# Nanobody variants against elongation factor 1-beta

The target is elongation factor 1-beta from Euryarchaeota.

Target sequence: MGDVALIIKVMPESPEVNRETIVATIKEKFPRVQDIREEPIGFGLVAIKVALVVPDAEGQTETIEATLNAIDGVERAEIVESTLV

Starting nanobody, numbered sequentially along the chain: EVQLVESGGRLVRTGGSLRLSCAASGRTSSIYLMGWFRQAPGKEREVVAAIFVDEGFSWHADFVKGRFTISRDNAKNTVYLQMNSLKPEDTAVYYCAALAAGGRDELETYWGQGTQVTVSS

Here is the predicted structure of the unmutated complex.
């Protein structure tokens, strides 16, 4: 029973969305976030890549995705990498 | 080299529907993102919607959300824009665009020639 390193791709609803507000909300909801970076996708849209290390516990990843998907201005958040650490 | 050919633009009435198609040919394996832009007279070209080639994840500009849907047919290297509840403000030339890796980590944007959509009152 160890920890899991997650990389989550958070897609704003459109290029017009204020990403700084989304980033601030992520930091508020996940104060132990390891890293947050912007990744230009193309056509004006920029993804937010979030790195978290969390306990490998049942339902944890689903809860994290649900929390991120509920942030105002987020179209979709999904875990793109998952690694035991 | 990538070539993009749009089709489907025509005159429709307010409230009508229209489906645009964009067929990609050439070096399509390097394309990772495709999308639709539009340009109305006297306005700047603006993104309407885009879709990842491999993942199928898509996004839409706020001004078309709930009305337009981008989709892709992987077997035909074709993307579509389904346009519903059309308004006169949607009148524009619609351009298909593709973003591809151009070698040496350079990204290249390819454009179609555009298809005219006209929405009458």
């Amino acid at each position: 029973m160890g920890d899991v390193a997650l990389i989550i791709k958070v897609m704003p609803e459109s290029p017009e969305v204020n990403r700084e507000t989304i980033v601030a909300t992520i930091k508020e909801k996940f104060p132990r976030v390891q890293d947050i970076r912007e990744e230009p996708i193309g056509f004006g849209l920029v993804a937010i890549k979030v790195a978290l290390v969390v306990p490998d516990a049942e339902g944890q990843t689903e809860t994290i995705e649900a929390t991120l998907n509920a942030i105002d201005g987020v179209e979709r958040a999904e875990i793109v990498e998952s690694t035991l650490v | 080299e990538v070539q993009l050919v749009e089709s489907g633009g025509r005159l429709v009435r307010t409230g009508g529907s229209l489906r645009l198609s964009c067929a990609a040919s050439g070096r399509t394996s390097s394309i990772y993102l495709m999308g639709w832009f539009r340009q109305a007279p006297g306005k700047e070209r603006e993104v309407v919607a885009a879709i990842f080639v491999d993942e199928g994840f898509s996004w839409h500009a706020d001004f078309v959300k709930g009305r337009f849907t981008i989709s892709r047919d992987n077997a035909k290297n074709t993307v579509y824009l389904q346009m519903n509840s059309l308004k006169p403000e949607d009148t524009a030339v619609y351009y298909c665009a593709a973003l591809a890796a151009g070698g040496r980590d350079e990204l290249e944007t390819y454009w179609g020639q555009g298809t005219q959509v006209t929405v009458s009152s």

All structures and binding effects here are computational predictions, with no experimental measurements behind them.

## Around the target's I41 and F43

Is L33R with A98T a gain-of-affinity change? No, it reduces predicted affinity. In CDR1, the binder's L33 rests against target I41, G42 and F43, while A98 in CDR3 only grazes F43. The variant cannot be placed confidently, but a charged arginine probably suits this nonpolar patch poorly. The starting design remains the current lead.

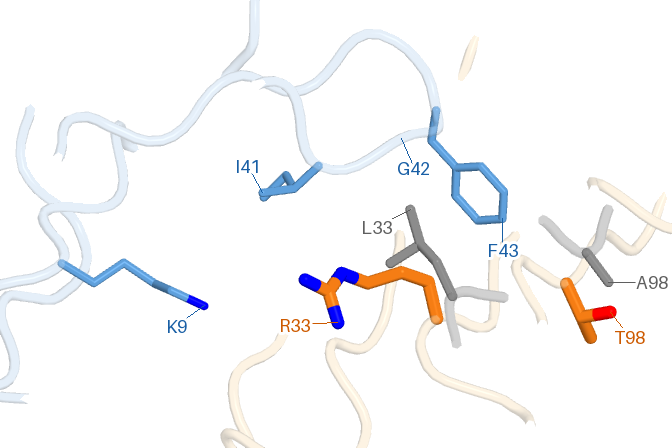
L33R and A98T near target K9, I41, G42 and F43, with old side chains gray, new ones orange and target residues blue. Dashes in these pictures mark polar contacts in a single prediction; a bond that most other predictions lack is treated as absent in the text.

Would dropping A97V mean missing a better binder? No, drop it; predicted binding declines. The binder's A97, in CDR3, sits against target F43. Valine's two extra methyl groups may crowd that ring, though there is no reliable pose to confirm it.

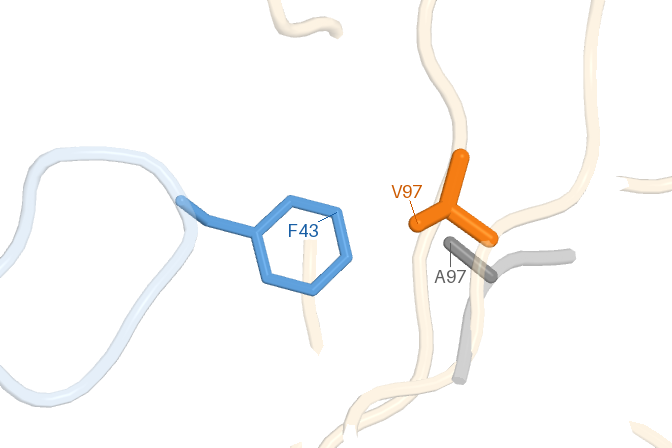
A97V beside target F43.

Does the nanobody bind better with Y32T and A50F? No, predicted binding is about the same, and neither mutation is kept. Binder Y32 hydrogen-bonds to the backbone of target I41, whereas T32 touches target M11. In CDR2, A50 scarcely reaches target F43, while F50 meets P15, F43 and L45. The pose shifts, adding a salt bridge from binder D54 to target R76 but parting binder F52 from target I41, among other exchanges that may cancel out.

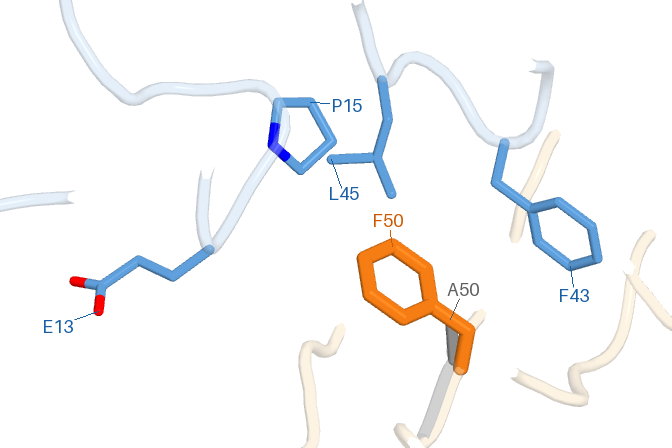
A50F near target E13, P15, F43 and L45, with the old binder laid onto the new pose.

Do W59Q and T109V weaken or strengthen the binder's grip? They are predicted to weaken it and are set aside. W59 in CDR2 covers target I41 and L45, while T109 in CDR3 only brushes target F43. Losing tryptophan's broad ring is a plausible cause, but the trial yields no dependable pose and does not separate the mutations.

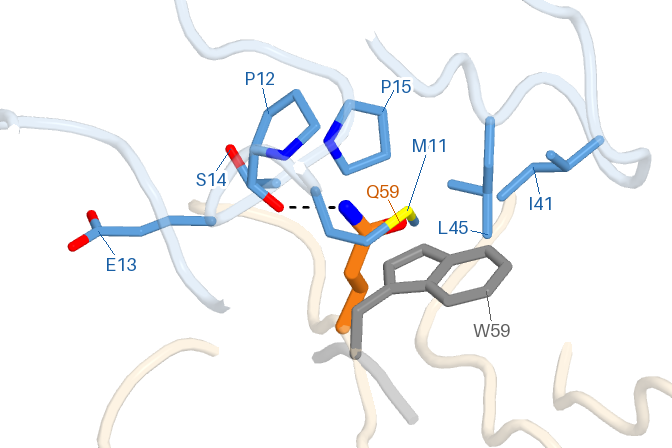
W59Q near target M11, P15, I41 and L45.

Does the variant with L33N and G35V outperform the current lead? No, its predicted binding is far worse. Both sites are in CDR1, where L33 contacts target I41, G42 and F43, and G35 lies just within reach of F43. Asparagine may spoil the nonpolar packing, and valine may not fit where glycine does. The new contacts are too uncertain to say.

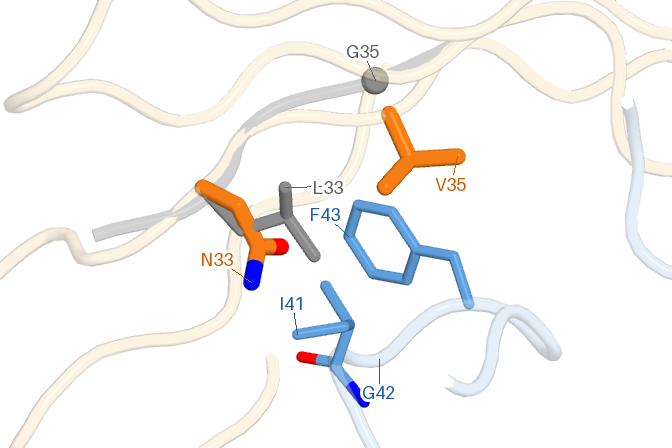
L33N and G35V near target I41, G42 and F43, with the variant laid onto the earlier design's pose.

Is there affinity to gain from A50V with L99N? No, predicted affinity falls. Binder A50 makes only glancing contact with target F43, but L99 in CDR3 lies against it. No trustworthy pose emerges, so crowding by the branched valine and loss of leucine's packing are both possible explanations.

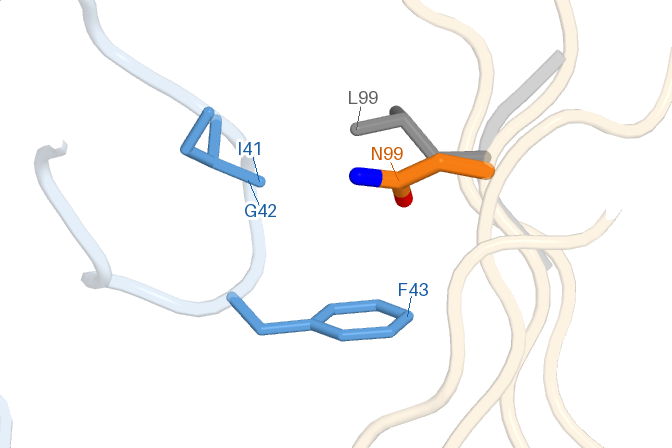
L99N near target I41, G42 and F43.

## Around the target's M11, E13 and E75

Would leaving F57R out mean missing a better binder? Yes, keep it; it is predicted to bind better. In CDR2, F57 lies against target M11, E75 and R76, whereas R57 forms salt bridges with target E13 and E75. A positive side chain appears to suit these glutamates better than an uncharged ring. The pose also shifts, moving the binder's framework V47 from target P15 to F43. This variant becomes the current lead.

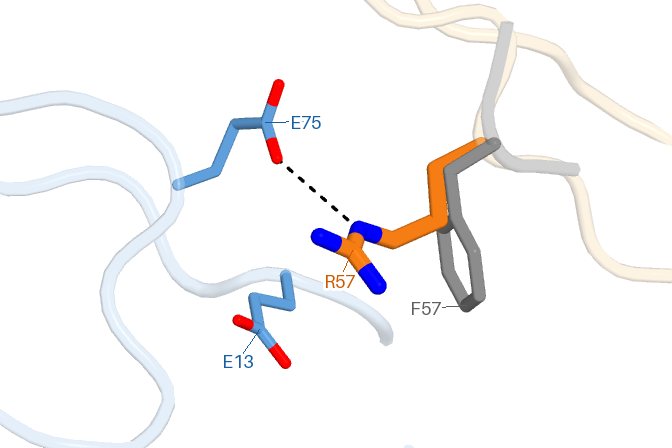
F57R near target E13 and E75, with the old binder laid onto the new pose.

Is the target bound better with Y32I and E55S? Yes, predicted binding is far better, and both mutations join the current lead. In CDR1, I32 retains tyrosine's packing against target M11 and R76 but gives up its hydrogen bond to E78. In CDR2, E55 holds a negative charge near target E75, while S55 hydrogen-bonds to it. Replacing repulsion with a hydrogen bond is an appealing explanation, although neither mutation is tested alone.

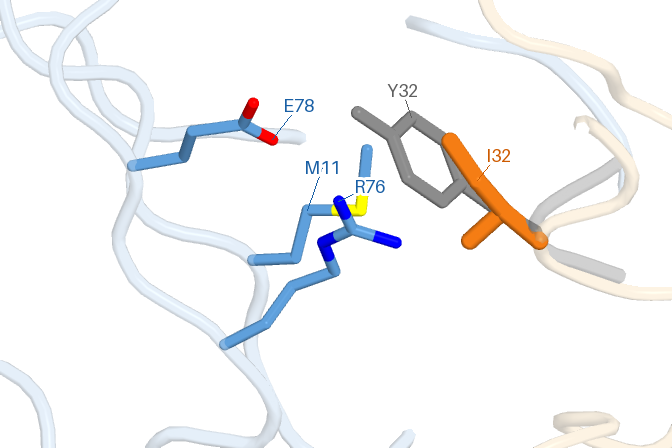
Y32I near target M11, R76 and E78.

Does F52G loosen or tighten the grip on the target? It loosens the predicted grip, so F52 stays. This CDR2 ring contacts target E13, L45 and E75, whereas glycine hardly reaches even E75. Binder W59 also loses its hydrogen bond to the backbone of target F43, and binder L107 and T109 lose packing. The ring probably both fills space and steadies the surrounding interface.

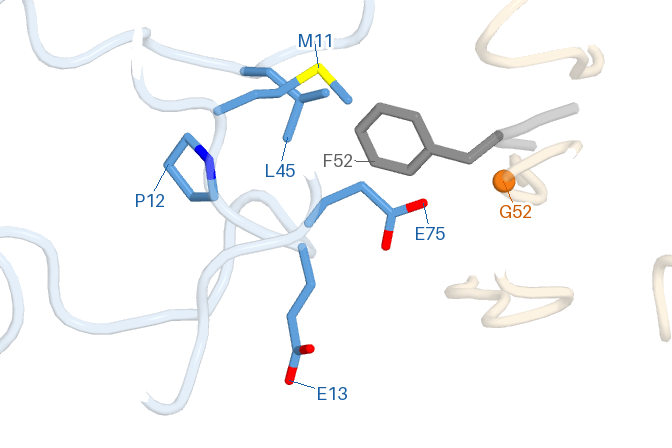
F52G near target M11, P12, E13, L45 and E75.

Does the variant with I32T and L99T outperform the current lead? No, they are predicted to bind alike, and the pair is not kept. Binder T32 holds on to target M11 but loses R76, and binder T99 holds on to target I41 but loses F43. New backbone hydrogen bonds from CDR3, A101 to target K9 and G103 to target E78, may compensate for the smaller side chains.

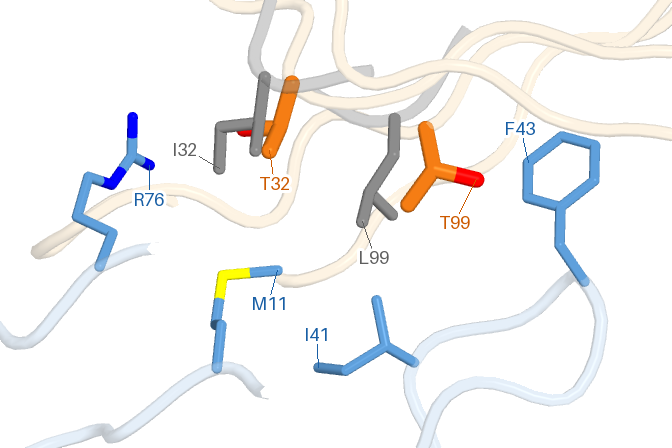
I32T and L99T near target M11, I41, F43 and R76.

## The target's F43 loop and the nearby strands

Does L33I with D105S bring a gain in affinity? Yes, predicted affinity improves, and both mutations enter the current lead. Binder I33 contacts target F43 as leucine does, and S105 in CDR3 contacts target V80 as aspartate does. Binder L107 trades target I41 for K9. Isoleucine's different branching may fit better, but these contacts do little to explain the gain.

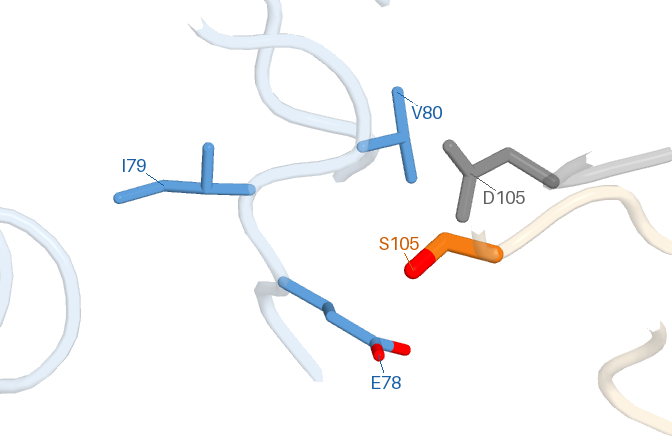
D105S near target E78, I79 and V80.

Would discarding I33Q with R57H cost a better binder? No, discard it; predicted binding declines sharply. Binder Q33 still touches target F43, but brings a polar amide where isoleucine offers only hydrocarbon. Binder H57 touches target E13 and hydrogen-bonds to E75, yet this shorter, mostly neutral side chain makes neither of arginine's salt bridges. Both changes could contribute.

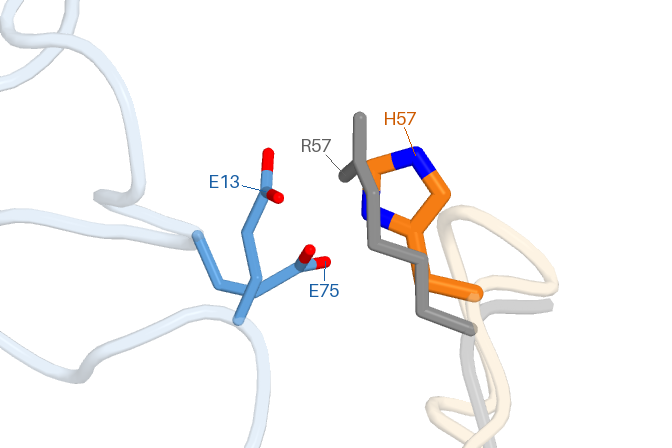
R57H near target E13 and E75.

Does the nanobody bind better with D54Q and W59L? No, predicted binding is far worse. In CDR2, Q54 gains a hydrogen bond to target R76, which D54 only skims. Binder L59 still meets target S14, P15 and L45, but lacks tryptophan's ring NH and loses the hydrogen bond to the F43 backbone. Together with the earlier W59Q trial, this suggests that tryptophan matters, though neither trial isolates it.

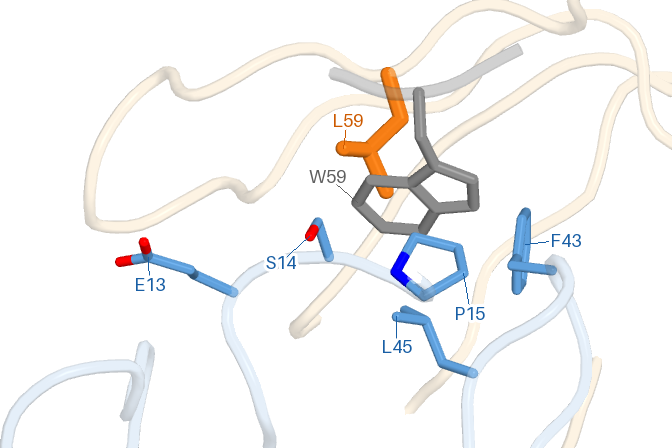
W59L near target E13, S14, P15, F43 and L45.

Do A50D and T109V weaken or strengthen the binder's hold? They are predicted to weaken it greatly. In the current lead, A50 and T109 both lie against target F43. Burying a negative charge beside that ring would probably be costly, but the variant has no reliable pose, and losing threonine's hydroxyl may also matter.

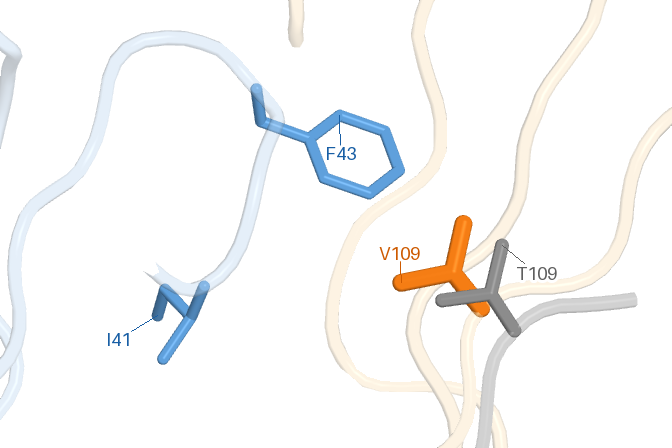
T109V near target I41 and F43.

Does the variant with A50Y and A97M beat the current lead? No, it is predicted to bind less well. Both binder alanines contact target F43, as do their replacements, and Y50 also reaches target P15, L45 and the backbone of E13. However, binder F52 and W59 lose contact with target L45, and W59 loses its hydrogen bond to F43. The added bulk seems to displace useful neighbors.

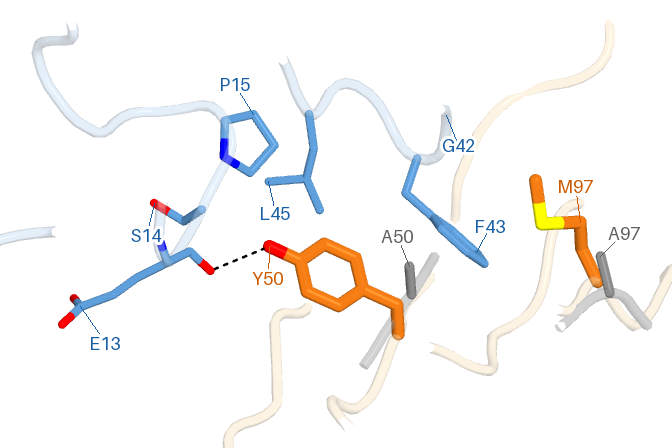
A50Y and A97M near target E13, P15, F43 and L45.

## Around the target's K9, R76 and V80

Is S105D a gain-of-affinity mutation? No, predicted affinity is essentially unchanged, so S105 stays. Binder D105 keeps the contact with target V80 and adds salt bridges to K9 and K49, whose benefit may be offset by the cost of shedding water. Because this trial undoes D105S alone, it points to L33I as the likely source of that pair's gain.

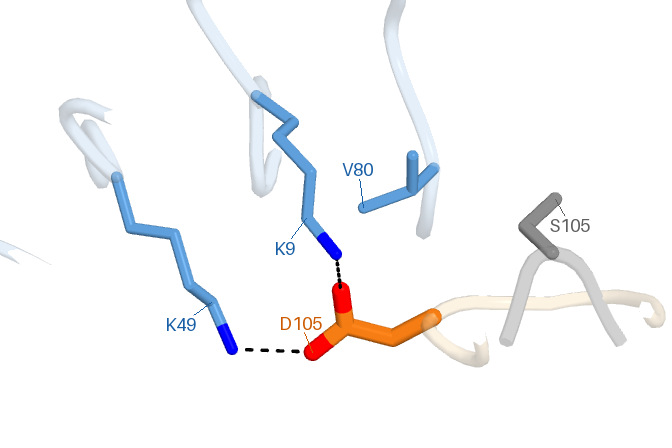
S105D near target K9, K49 and V80, with the old binder laid onto the new pose.

Would passing over D54I mean missing a better binder? No, it is predicted to bind about the same, and D54 stays. This CDR2 aspartate only grazes target R76, and isoleucine finds no lasting target contact. The position probably contributes little to the interface.

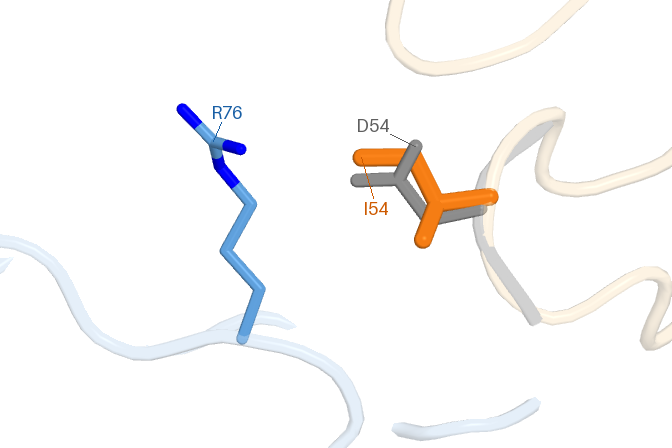
D54I near target R76.

## The whole interface

The best design overall carries Y32I, L33I, E55S, F57R and D105S. It is predicted to bind far better than the start, and its interface is modelled with confidence.

Final sequence: EVQLVESGGRLVRTGGSLRLSCAASGRTSSIIIMGWFRQAPGKEREVVAAIFVDSGRSWHADFVKGRFTISRDNAKNTVYLQMNSLKPEDTAVYYCAALAAGGRSELETYWGQGTQVTVSS

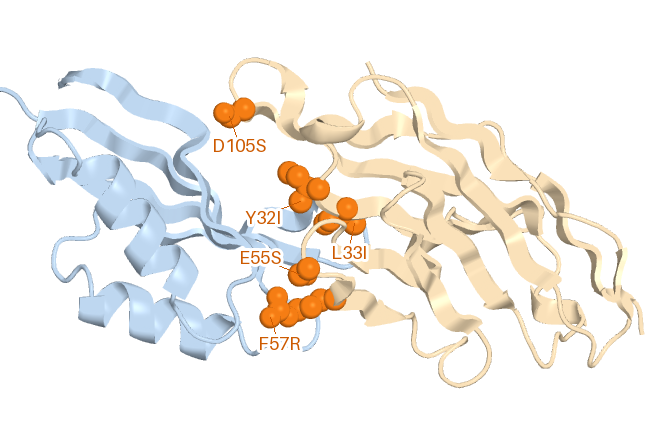
The final complex, with the target pale blue, the binder pale orange and side chains that differ from the start as orange spheres.

The predictions favor a snug, mostly nonpolar pocket around target F43, formed by binder I33, F37, V47, A50, A97, L99 and T109. Position 33 appears to want a hydrophobic side chain and position 97 a small one. Alongside the pocket, they favor aromatic rings at binder 52 and 59, both covering target L45, with tryptophan also hydrogen-bonding to the F43 backbone.

Facing target E13 and E75, the predictions favor arginine at binder 57. They also favor a small, neutral hydrogen-bond donor at 55, tested together with isoleucine at 32. Binder positions 54 and 105 look tolerant, and threonine is accepted at 32 and 99 together.

The predictions argue against removing the ring at binder 52 or enlarging 97. On the less direct evidence of paired mutations, they also discourage polar or charged residues at 33, replacing W59, and a negative charge at 50, where no variant improves on alanine. Extra contacts alone do not ensure better predicted binding, especially when they displace existing ones.